Engineer: The site is a largely helical surface where exposed hydrophobic side chains lie among charged and polar ones, so a binder has to cover the former without stranding the latter. The target is a NIF system FeS cluster assembly NifU C-terminal domain-containing protein from the Patescibacteria group.

Its sequence is: MDKSSEISKIKEILAQTEPYVVGHGGHLEFVSWQPESGVVEVKLEGACETCVLSEITIKFGLAEALQKQLPQVKEVKAWR

The starting nanobody is: EVQLLESGGGLVQPGGSLRLSCAASGFNISNHLMSWVRQAPGKGPEWVSGIQSRGGTIYYARSVKGRFTISRDNSKNTLYLQMNSLRAEDTAVYYCARWEVRLTDSGFTLELDYRGQGTLVTVSS

A model of the two together, with the target as the first chain:
């Protein structure tokens, strides 16, 4: 699968997660895909920083969801 | 029946180290997203570290990165947290947690479905 097809799949998966993220007070935006390192970068705003469902917890769940469908994904980095 | 049993907590001086263990039964920890969550007195729970089901990719909260190390031993069905350079602000009850992540036609969900009773870590001089 080429980089362009991988980006399209990642965006599709992120779009499926957006209602959950919005429901927890957040907003999610695709930033980049680095196939050589396996890193997906996203912009994640809003979410509670001190609760169990913090932006870090949401990032952790996104990484798991992405890896299940696109195994070359190794890590999700979230920027504000 | 799913059970998670934490151990290894105690009283330690600042700068010290502890290793927490989480013995799991009723499921295979390698098949699930596993984490450590802590709750300090009078505060809400805080996610500390997690390990992915596939590939074993590891994440840390900023406050513990470089000091704490999560690991698992699949042959013992046990999750560990090695805590070094402990600080007073690390004082908390530490819980082992199992998460369910689902991505289906009906959408994405992320749920903490099981946790143990916790093990107390007190960092005080």
């Amino acid at each position: 699968m080429d980089k362009s097809s991988e980006i399209s799949k990642i965006k599709e998966i992120l779009a499926q997660t957006e209602p959950y993220v919005v429901g927890h007070g957040g907003h999610l935006e695709f930033v980049s895909w680095q196939p050589e390192s396996g890193v997906v970068e996203v912009k994640l705003e809003g979410a509670c920083e001190t609760c169990v469902l913090s932006e870090i917890t949401i990032k952790f769940g996104l990484a798991e969801a992405l890896q299940k469908q696109l195994p070359q994904v190794k890590e999700v980095k979230a920027w504000r | 029946e799913v059970q998670l049993l934490e151990s290894g907590g105690g009283l330690v001086q600042p700068g010290g180290s502890l290793r927490l263990s989480c013995a799991a039964s009723g499921f295979n920890i390698s098949n699930h997203l596993m984490s450590w969550v802590r709750q300090a007195p009078g505060k809400g729970p805080e996610w500390v570290s997690g390990i992915q089901s596939r590939g074993g990719t590891i994440y840390y909260a900023r406050s513990v990165k470089g000091r704490f190390t999560i690991s698992r031993d699949n042959s013992k069905n046990t999750l560990y947290l090695q805590m070094n350079s402990l600080r007073a602000e690390d004082t908390a009850v530490y819980y082992c947690a199992r998460w369910e992540v689902r991505l289906t036609d009906s959408g994405f969900t992320l749920e903490l479905d099981y946790r143990g009773q916790g093990t107390l870590v007190t960092v005080s001089s």

Analyst: The structures and binding outcomes here, however plausible, are computed rather than measured. Numbering runs sequentially along each chain, with no antibody scheme. Initially, the binder's CDR1 and CDR2 gather around target F60 and E64, CDR3 reaches across to the helix bearing target Q16 and Y20, and framework residues P45 and W47 cover target V52, I56 and F60.

Engineer: Where does S35F+R54K stand relative to the starting design?

Analyst: Behind it in predicted binding. Binder S35 in CDR1 has no lasting target contact, and R54 in CDR2 only grazes target Q67, K68 and P71. The variant cannot be placed reliably, and those sparse contacts do not explain the loss.

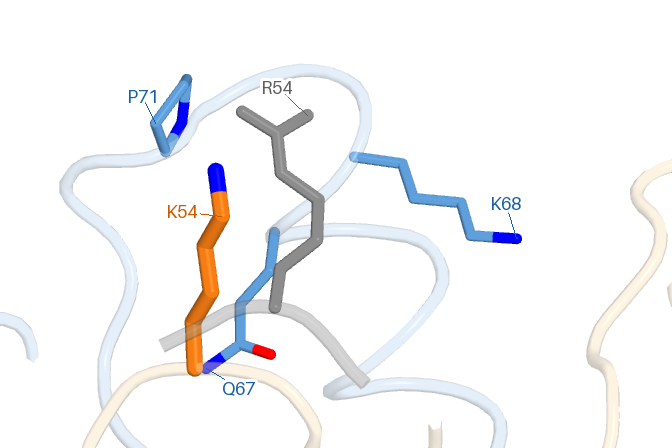
R54K is shown with the old side chain gray, the new one orange, and target Q67, K68 and P71 blue. Throughout, dashed lines are the polar contacts of just the one model drawn; a bond that most other predictions lack is treated as absent in the text.

Engineer: Can L103E+F108I out-bind the starting design?

Analyst: No, it is predicted to fall short. In CDR3, L103 rests on target I13 and Q16, while F108 lies against target T17, Y20, G61 and A65. No dependable pose emerges. Adding a charge and removing a ring may both spoil this largely nonpolar packing, but their effects cannot be separated.

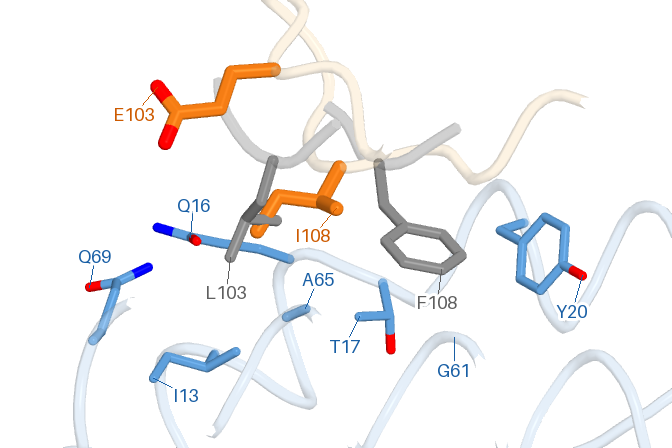
L103E+F108I is shown with target I13, Q16, T17, Y20, G61 and A65.

Engineer: Is S53N an upgrade over the starting design?

Analyst: No, it is a predicted downgrade. Binder S53 in CDR2 hydrogen bonds to target E64 through both backbone and side chain. Asparagine can also donate hydrogen bonds, but its longer reach may not suit this spacing. That is an inference, since the variant's placement is uncertain.

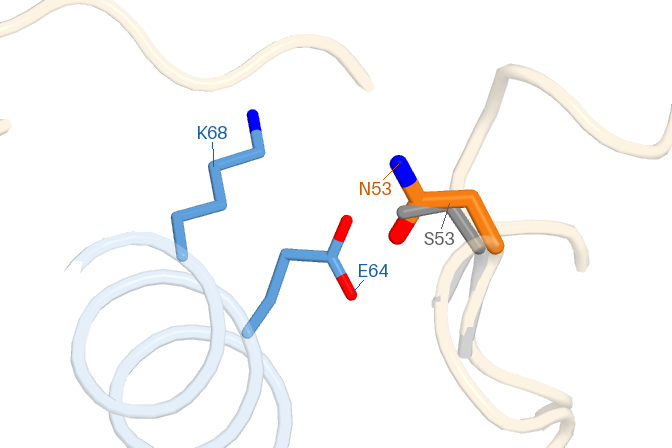
S53N is laid onto the earlier design's pose beside target E64 and K68.

Engineer: If L33I+V101Q were made, would binding suffer?

Analyst: Yes, it is expected to suffer. L33 in CDR1 touches target F60 and E64. V101 in CDR3 sits against target E64 and A65, with a backbone hydrogen bond to target K68. The variant has no trustworthy pose, so either the shifted branch at 33 or the longer, polar side chain at 101 could be responsible.

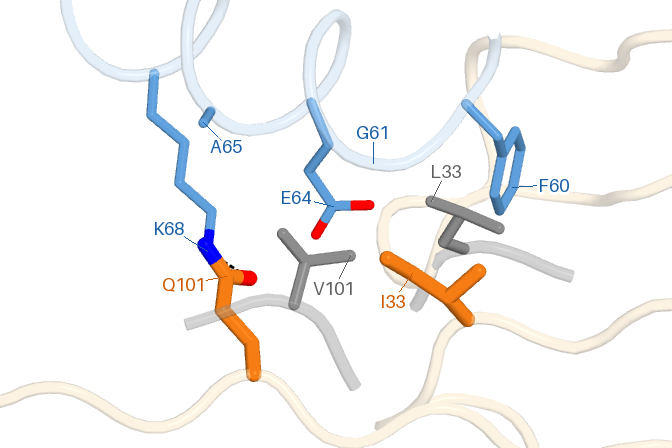
L33I+V101Q is shown with target F60, G61, E64, A65 and K68.

Engineer: Where does Q52E+Y59V stand against the starting design?

Analyst: Behind it, as modelled. In CDR2, Q52 contacts target F60 and A63 and hydrogen bonds to the F60 backbone. Binder Y59 spans target K59, F60, A63 and E75 and bonds to the target's V76 backbone. The new contacts are unresolved, but valine lacks tyrosine's reach, and glutamate could bring an unwelcome charge near target E64.

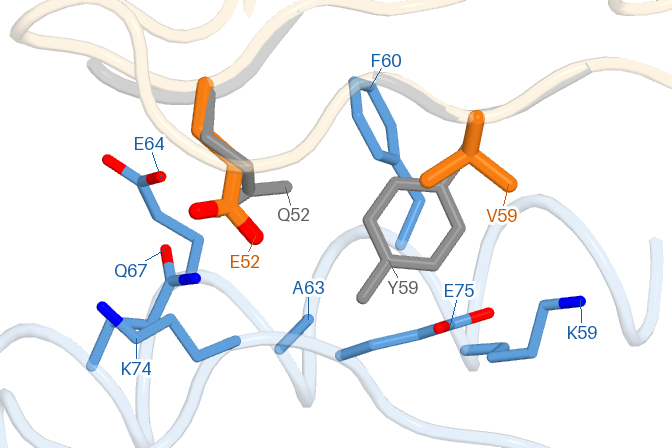
Q52E+Y59V is laid onto the earlier design's pose near target K59, F60, A63, E64 and E75.

Engineer: Can R54T out-bind the starting design?

Analyst: Yes, it is predicted to, and it becomes the best design so far. The arginine brushes target Q67, K68 and P71, whereas threonine brushes only Q67. The pose shifts: binder T57 settles against target K59, F60 and A63 but loses its bond to the target's K74 backbone. Target E64 loses its contact with binder L33 and its bond to the binder's S53 backbone. The benefit may come from this reseating, since threonine itself touches so little.

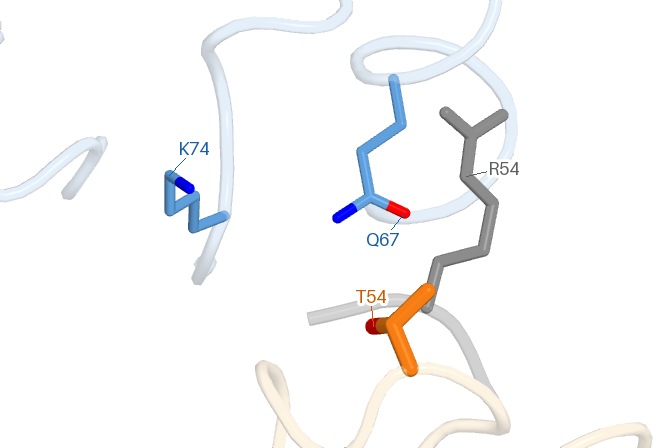
R54T is shown near target Q67 and K74, with the old binder laid onto the new pose.

Engineer: Is adding N31D+G55V an upgrade?

Analyst: Yes, it is a predicted upgrade, and both substitutions are carried forward with R54T. Position 31 in CDR1 makes no steady target contact before or after. In CDR2, valine reaches target Q67 where glycine has no stable contact. The pose moves again, bringing binder L33, P45 and W47 against target E64, V52 and T57, respectively. Binder Q52 loses a hydrogen bond to target Q67, and binder T57 leaves target K59 and F60. Valine's added surface is a plausible contributor, though neither substitution is tested alone.

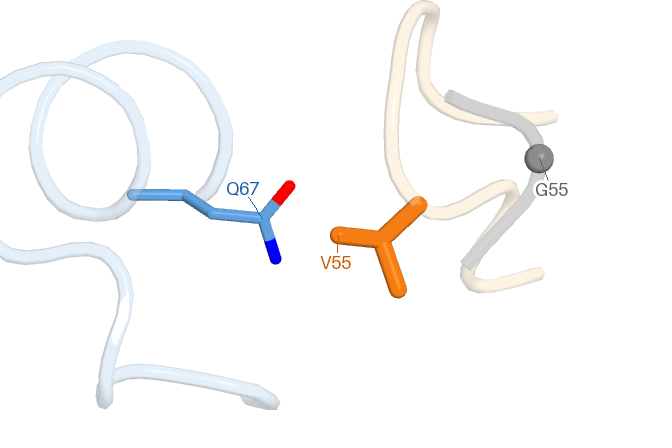
G55V is shown beside target Q67, with the old binder laid onto the new pose.

Engineer: Would binding suffer with W99F+F108W?

Analyst: Yes, predicted binding suffers badly. In CDR3, W99 covers target V52, L53 and T57, while the smaller F99 holds no steady contact. Binder W108 keeps the packing against target T17, G61, L62 and A65 and adds a hydrogen bond to T17, but loses target Y20 and a backbone bond to target Q16. Among other rearrangements, binder E100 gains a salt bridge to target K68. The new polar contacts apparently cannot repay the lost aromatic packing.

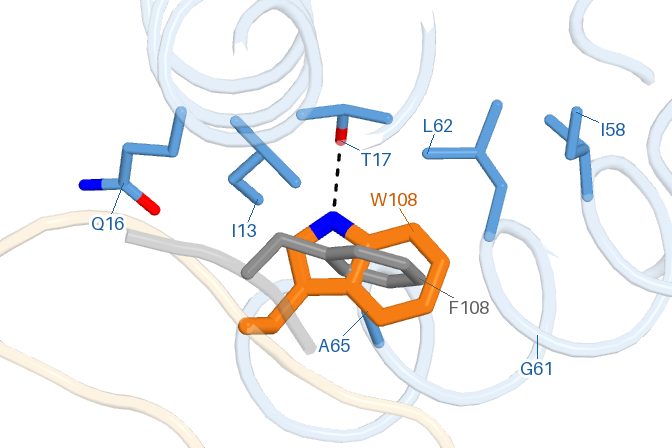
F108W is shown with target Q16, T17, G61, L62 and A65.

Engineer: Where does Y59F+L103K stand relative to the best design so far?

Analyst: Far behind in predicted binding, with no reliable pose. Phenylalanine keeps the ring of binder Y59 but lacks the hydroxyl that presumably bonds to the target's V76 backbone. Lysine puts a charge where binder L103 meets target I13, Q16 and Q69. Either could be costly.

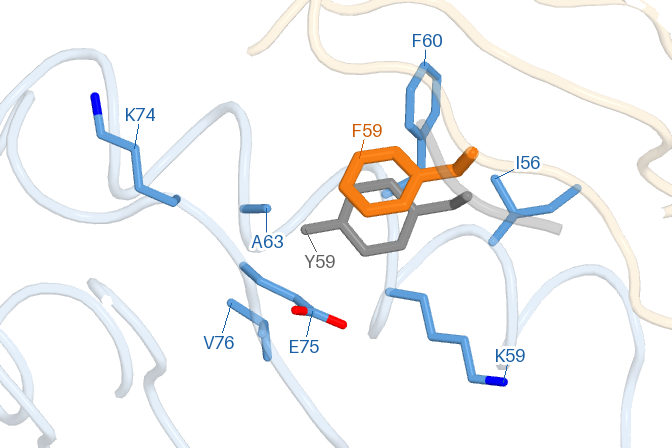
Y59F is shown with target I56, K59, F60, A63, E75 and V76.

Engineer: Can S53R+F108L out-bind the best design so far?

Analyst: No, it is computed to fall far short. Arginine might seem a natural partner for target E64, but it may not fit where serine bonds at close range. Leucine also lacks the flat face that binder F108 presents to target T17, Y20, G61, L62 and A65. With the variant's position uncertain, both explanations are tentative.

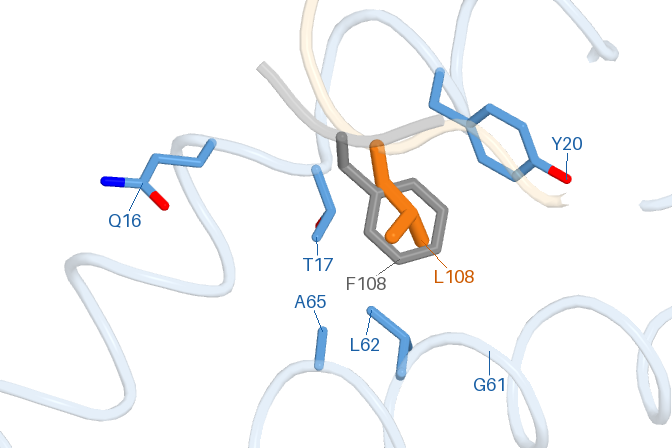
F108L is shown with target Q16, T17, Y20, G61, L62 and A65.

Engineer: Is G50I an upgrade?

Analyst: No, it is a large predicted downgrade. G50 in CDR2 only skims target F60, and the isoleucine variant finds no convincing pose. A light contact need not mean spare room: glycine may be leaving space that the target's ring or neighboring binder side chains need.

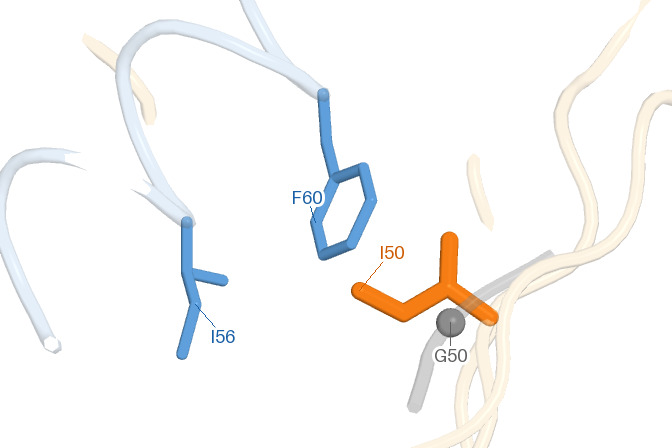
G50I is shown with target I56 and F60.

Engineer: If F108A were made, would binding suffer?

Analyst: Yes, severely, according to the prediction. A methyl group replaces the ring that bridges target T17 and Y20 on one helix and G61, L62 and A65 on another, and no dependable pose remains. This substitution isolates position 108, suggesting that its ring is an anchor, perhaps filling the hollow over target G61.

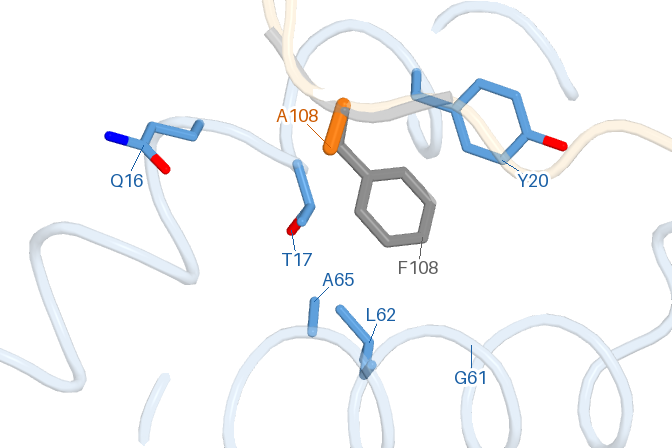
F108A is shown with target Q16, T17, Y20, G61, L62 and A65.

Engineer: Where does L33P+Q52T stand?

Analyst: Far ahead in predicted binding, and both substitutions join the best design so far. Proline keeps leucine's contacts with target F60 and E64. Binder Q52 touches target A63 and hydrogen bonds to E64, whereas threonine nestles against target F60, A63 and E64 and bonds to Q67. Binder T57 also gains a bond to target Q67, and binder V55 reaches target P71 and K74. In exchange, binder W99 loses target L53, and binder T104 and F108 lose backbone bonds to target Q16. A shorter side chain may let CDR2 sit closer while proline stiffens CDR1, but the credit belongs to the pair.

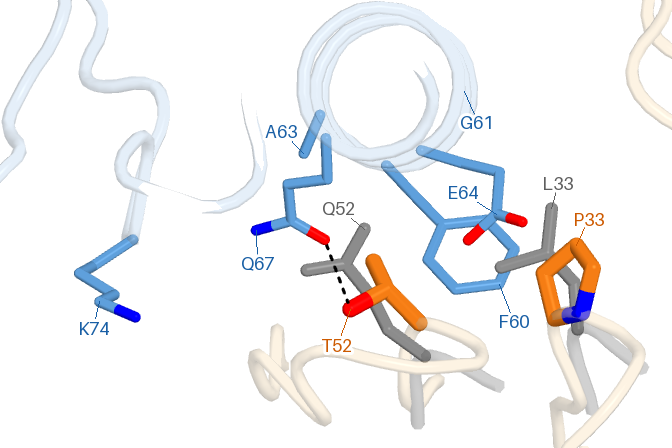
L33P+Q52T is shown with target F60, A63, E64, Q67 and K74.

Engineer: Can T109S out-bind that design?

Analyst: No, it is predicted roughly to tie, so threonine stays. Either residue at this CDR3 position makes only glancing contact with target Y20, so the methyl group probably contributes little.

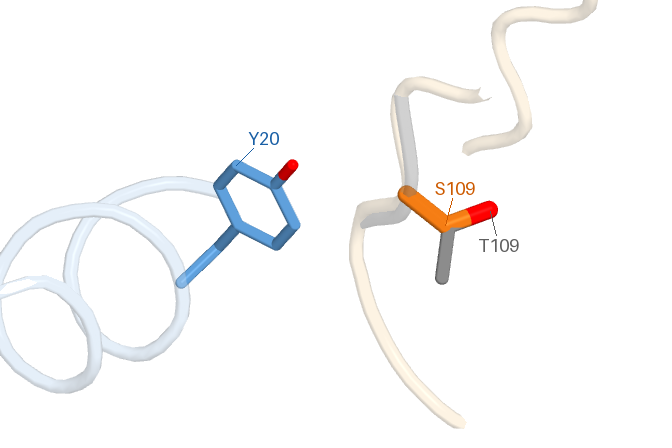
T109S is shown beside target Y20.

Engineer: Is L103I an upgrade?

Analyst: No, it is a sideways move in predicted binding, and leucine stays. Leucine touches target I13 and Q16, while isoleucine keeps only Q16. The I13 contact seems dispensable, at least when the side chain remains similarly sized and nonpolar.

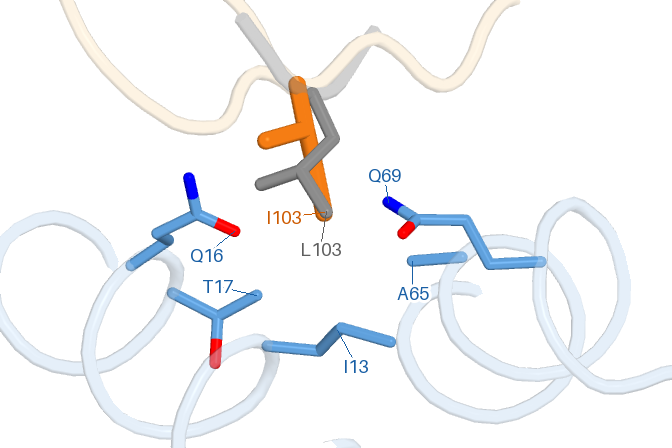
L103I is shown with target I13, Q16, T17, A65 and Q69.

Engineer: Would binding suffer with P33R+W99E?

Analyst: Yes, it is expected to suffer greatly. Binder P33 lies against target F60 and E64, and binder W99 now covers target V52, T57 and F60. The variant cannot be placed with confidence. Both substitutions bring charge to the surroundings of target F60, where shedding water is probably expensive.

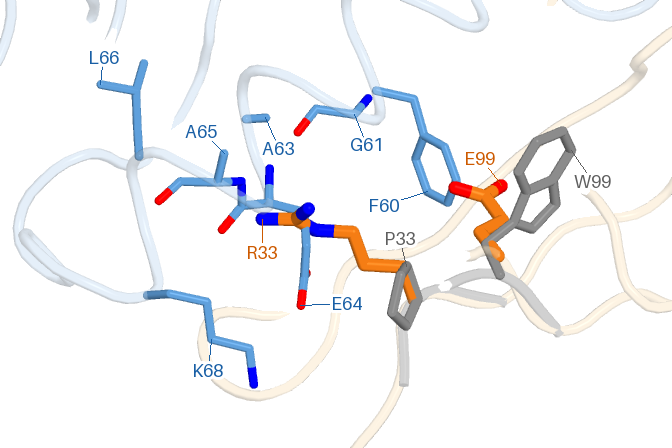
P33R+W99E is laid onto the earlier design's pose near target F60, G61, A63, E64 and K68.

Engineer: Where does V55A+L110F stand relative to the best design so far?

Analyst: Behind it in the prediction. Alanine keeps target Q67 but gives up valine's contacts with target P71 and K74. In CDR3, F110 retains leucine's backbone bond to target Y20 and its packing against Y20, T57 and G61, while trading target L53 for F60. Binder T57, W99 and F108 also lose packing against target K74, V52 and G61, respectively. Alanine may be too short, the ring may displace its neighbors, or both.

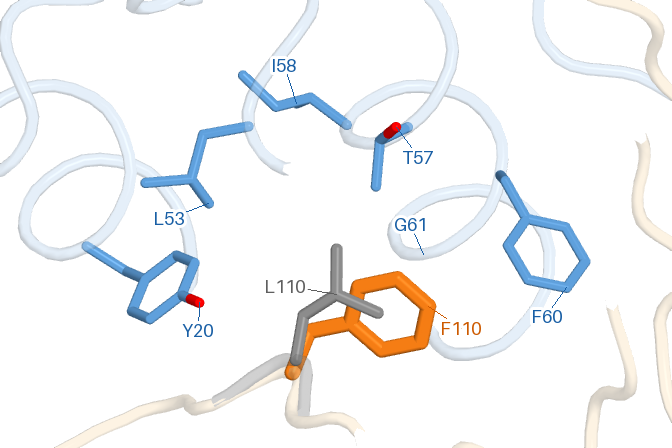
L110F is shown with target Y20, L53, T57, F60 and G61.

Engineer: Can G50V+T52V out-bind the best design so far?

Analyst: No, it is predicted to fall far short, with no credible pose. Valine resembles binder T52 in shape but has no hydroxyl to bond to target Q67. Valine at binder position 50 adds bulk beside target F60, which, judging from G50I, could be enough by itself.

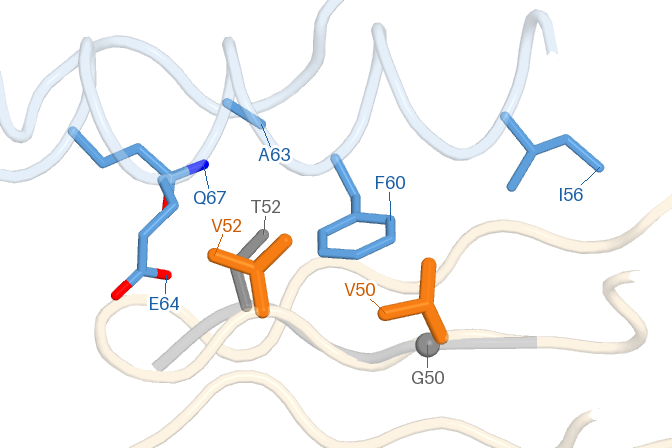
G50V+T52V is shown with target I56, F60, A63, E64 and Q67.

Engineer: Which design is best overall?

Analyst: The one carrying N31D+L33P+Q52T+R54T+G55V. Its predicted binding is far better than the starting design's, and its interface is modelled with confidence.

Its sequence is: EVQLLESGGGLVQPGGSLRLSCAASGFNISDHPMSWVRQAPGKGPEWVSGITSTVGTIYYARSVKGRFTISRDNSKNTLYLQMNSLRAEDTAVYYCARWEVRLTDSGFTLELDYRGQGTLVTVSS

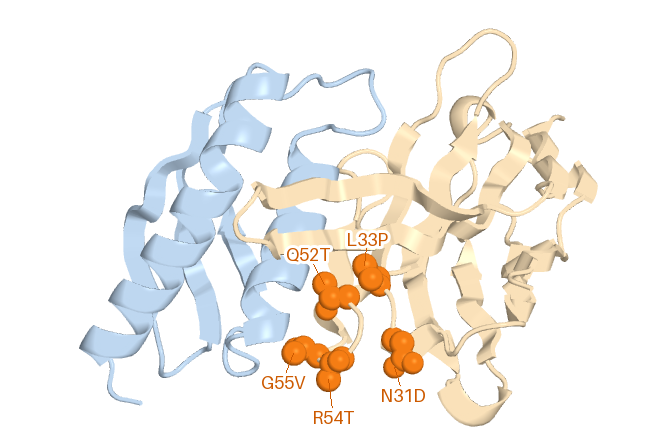
The final complex is shown with the target pale blue, the binder pale orange, and side chains that differ from the start as orange spheres.

Engineer: What does this target want from a binder?

Analyst: The predictions favor compact residues against the helix carrying target F60, E64 and Q67. On the binder, that means P33 for packing, T52, S53 and T57 for short hydrogen bonds, threonine over arginine at 54, and V55 reaching toward target P71 and K74.

Around these, they favor broad nonpolar cover: binder F108 bridging the helices, W47 and W99 against target F60, L110 beside target Y20, and Y59 supplying both a ring and a bond to the target's backbone. Binder position 103 accepts leucine or isoleucine, and 109 threonine or serine.

They disfavor bulk at binder position 50, a longer side chain at 53, and stripping the ring from 108. Charges at binder positions 33, 52, 99 and 103, and replacements for Y59, also look best avoided, though that evidence comes only from paired substitutions.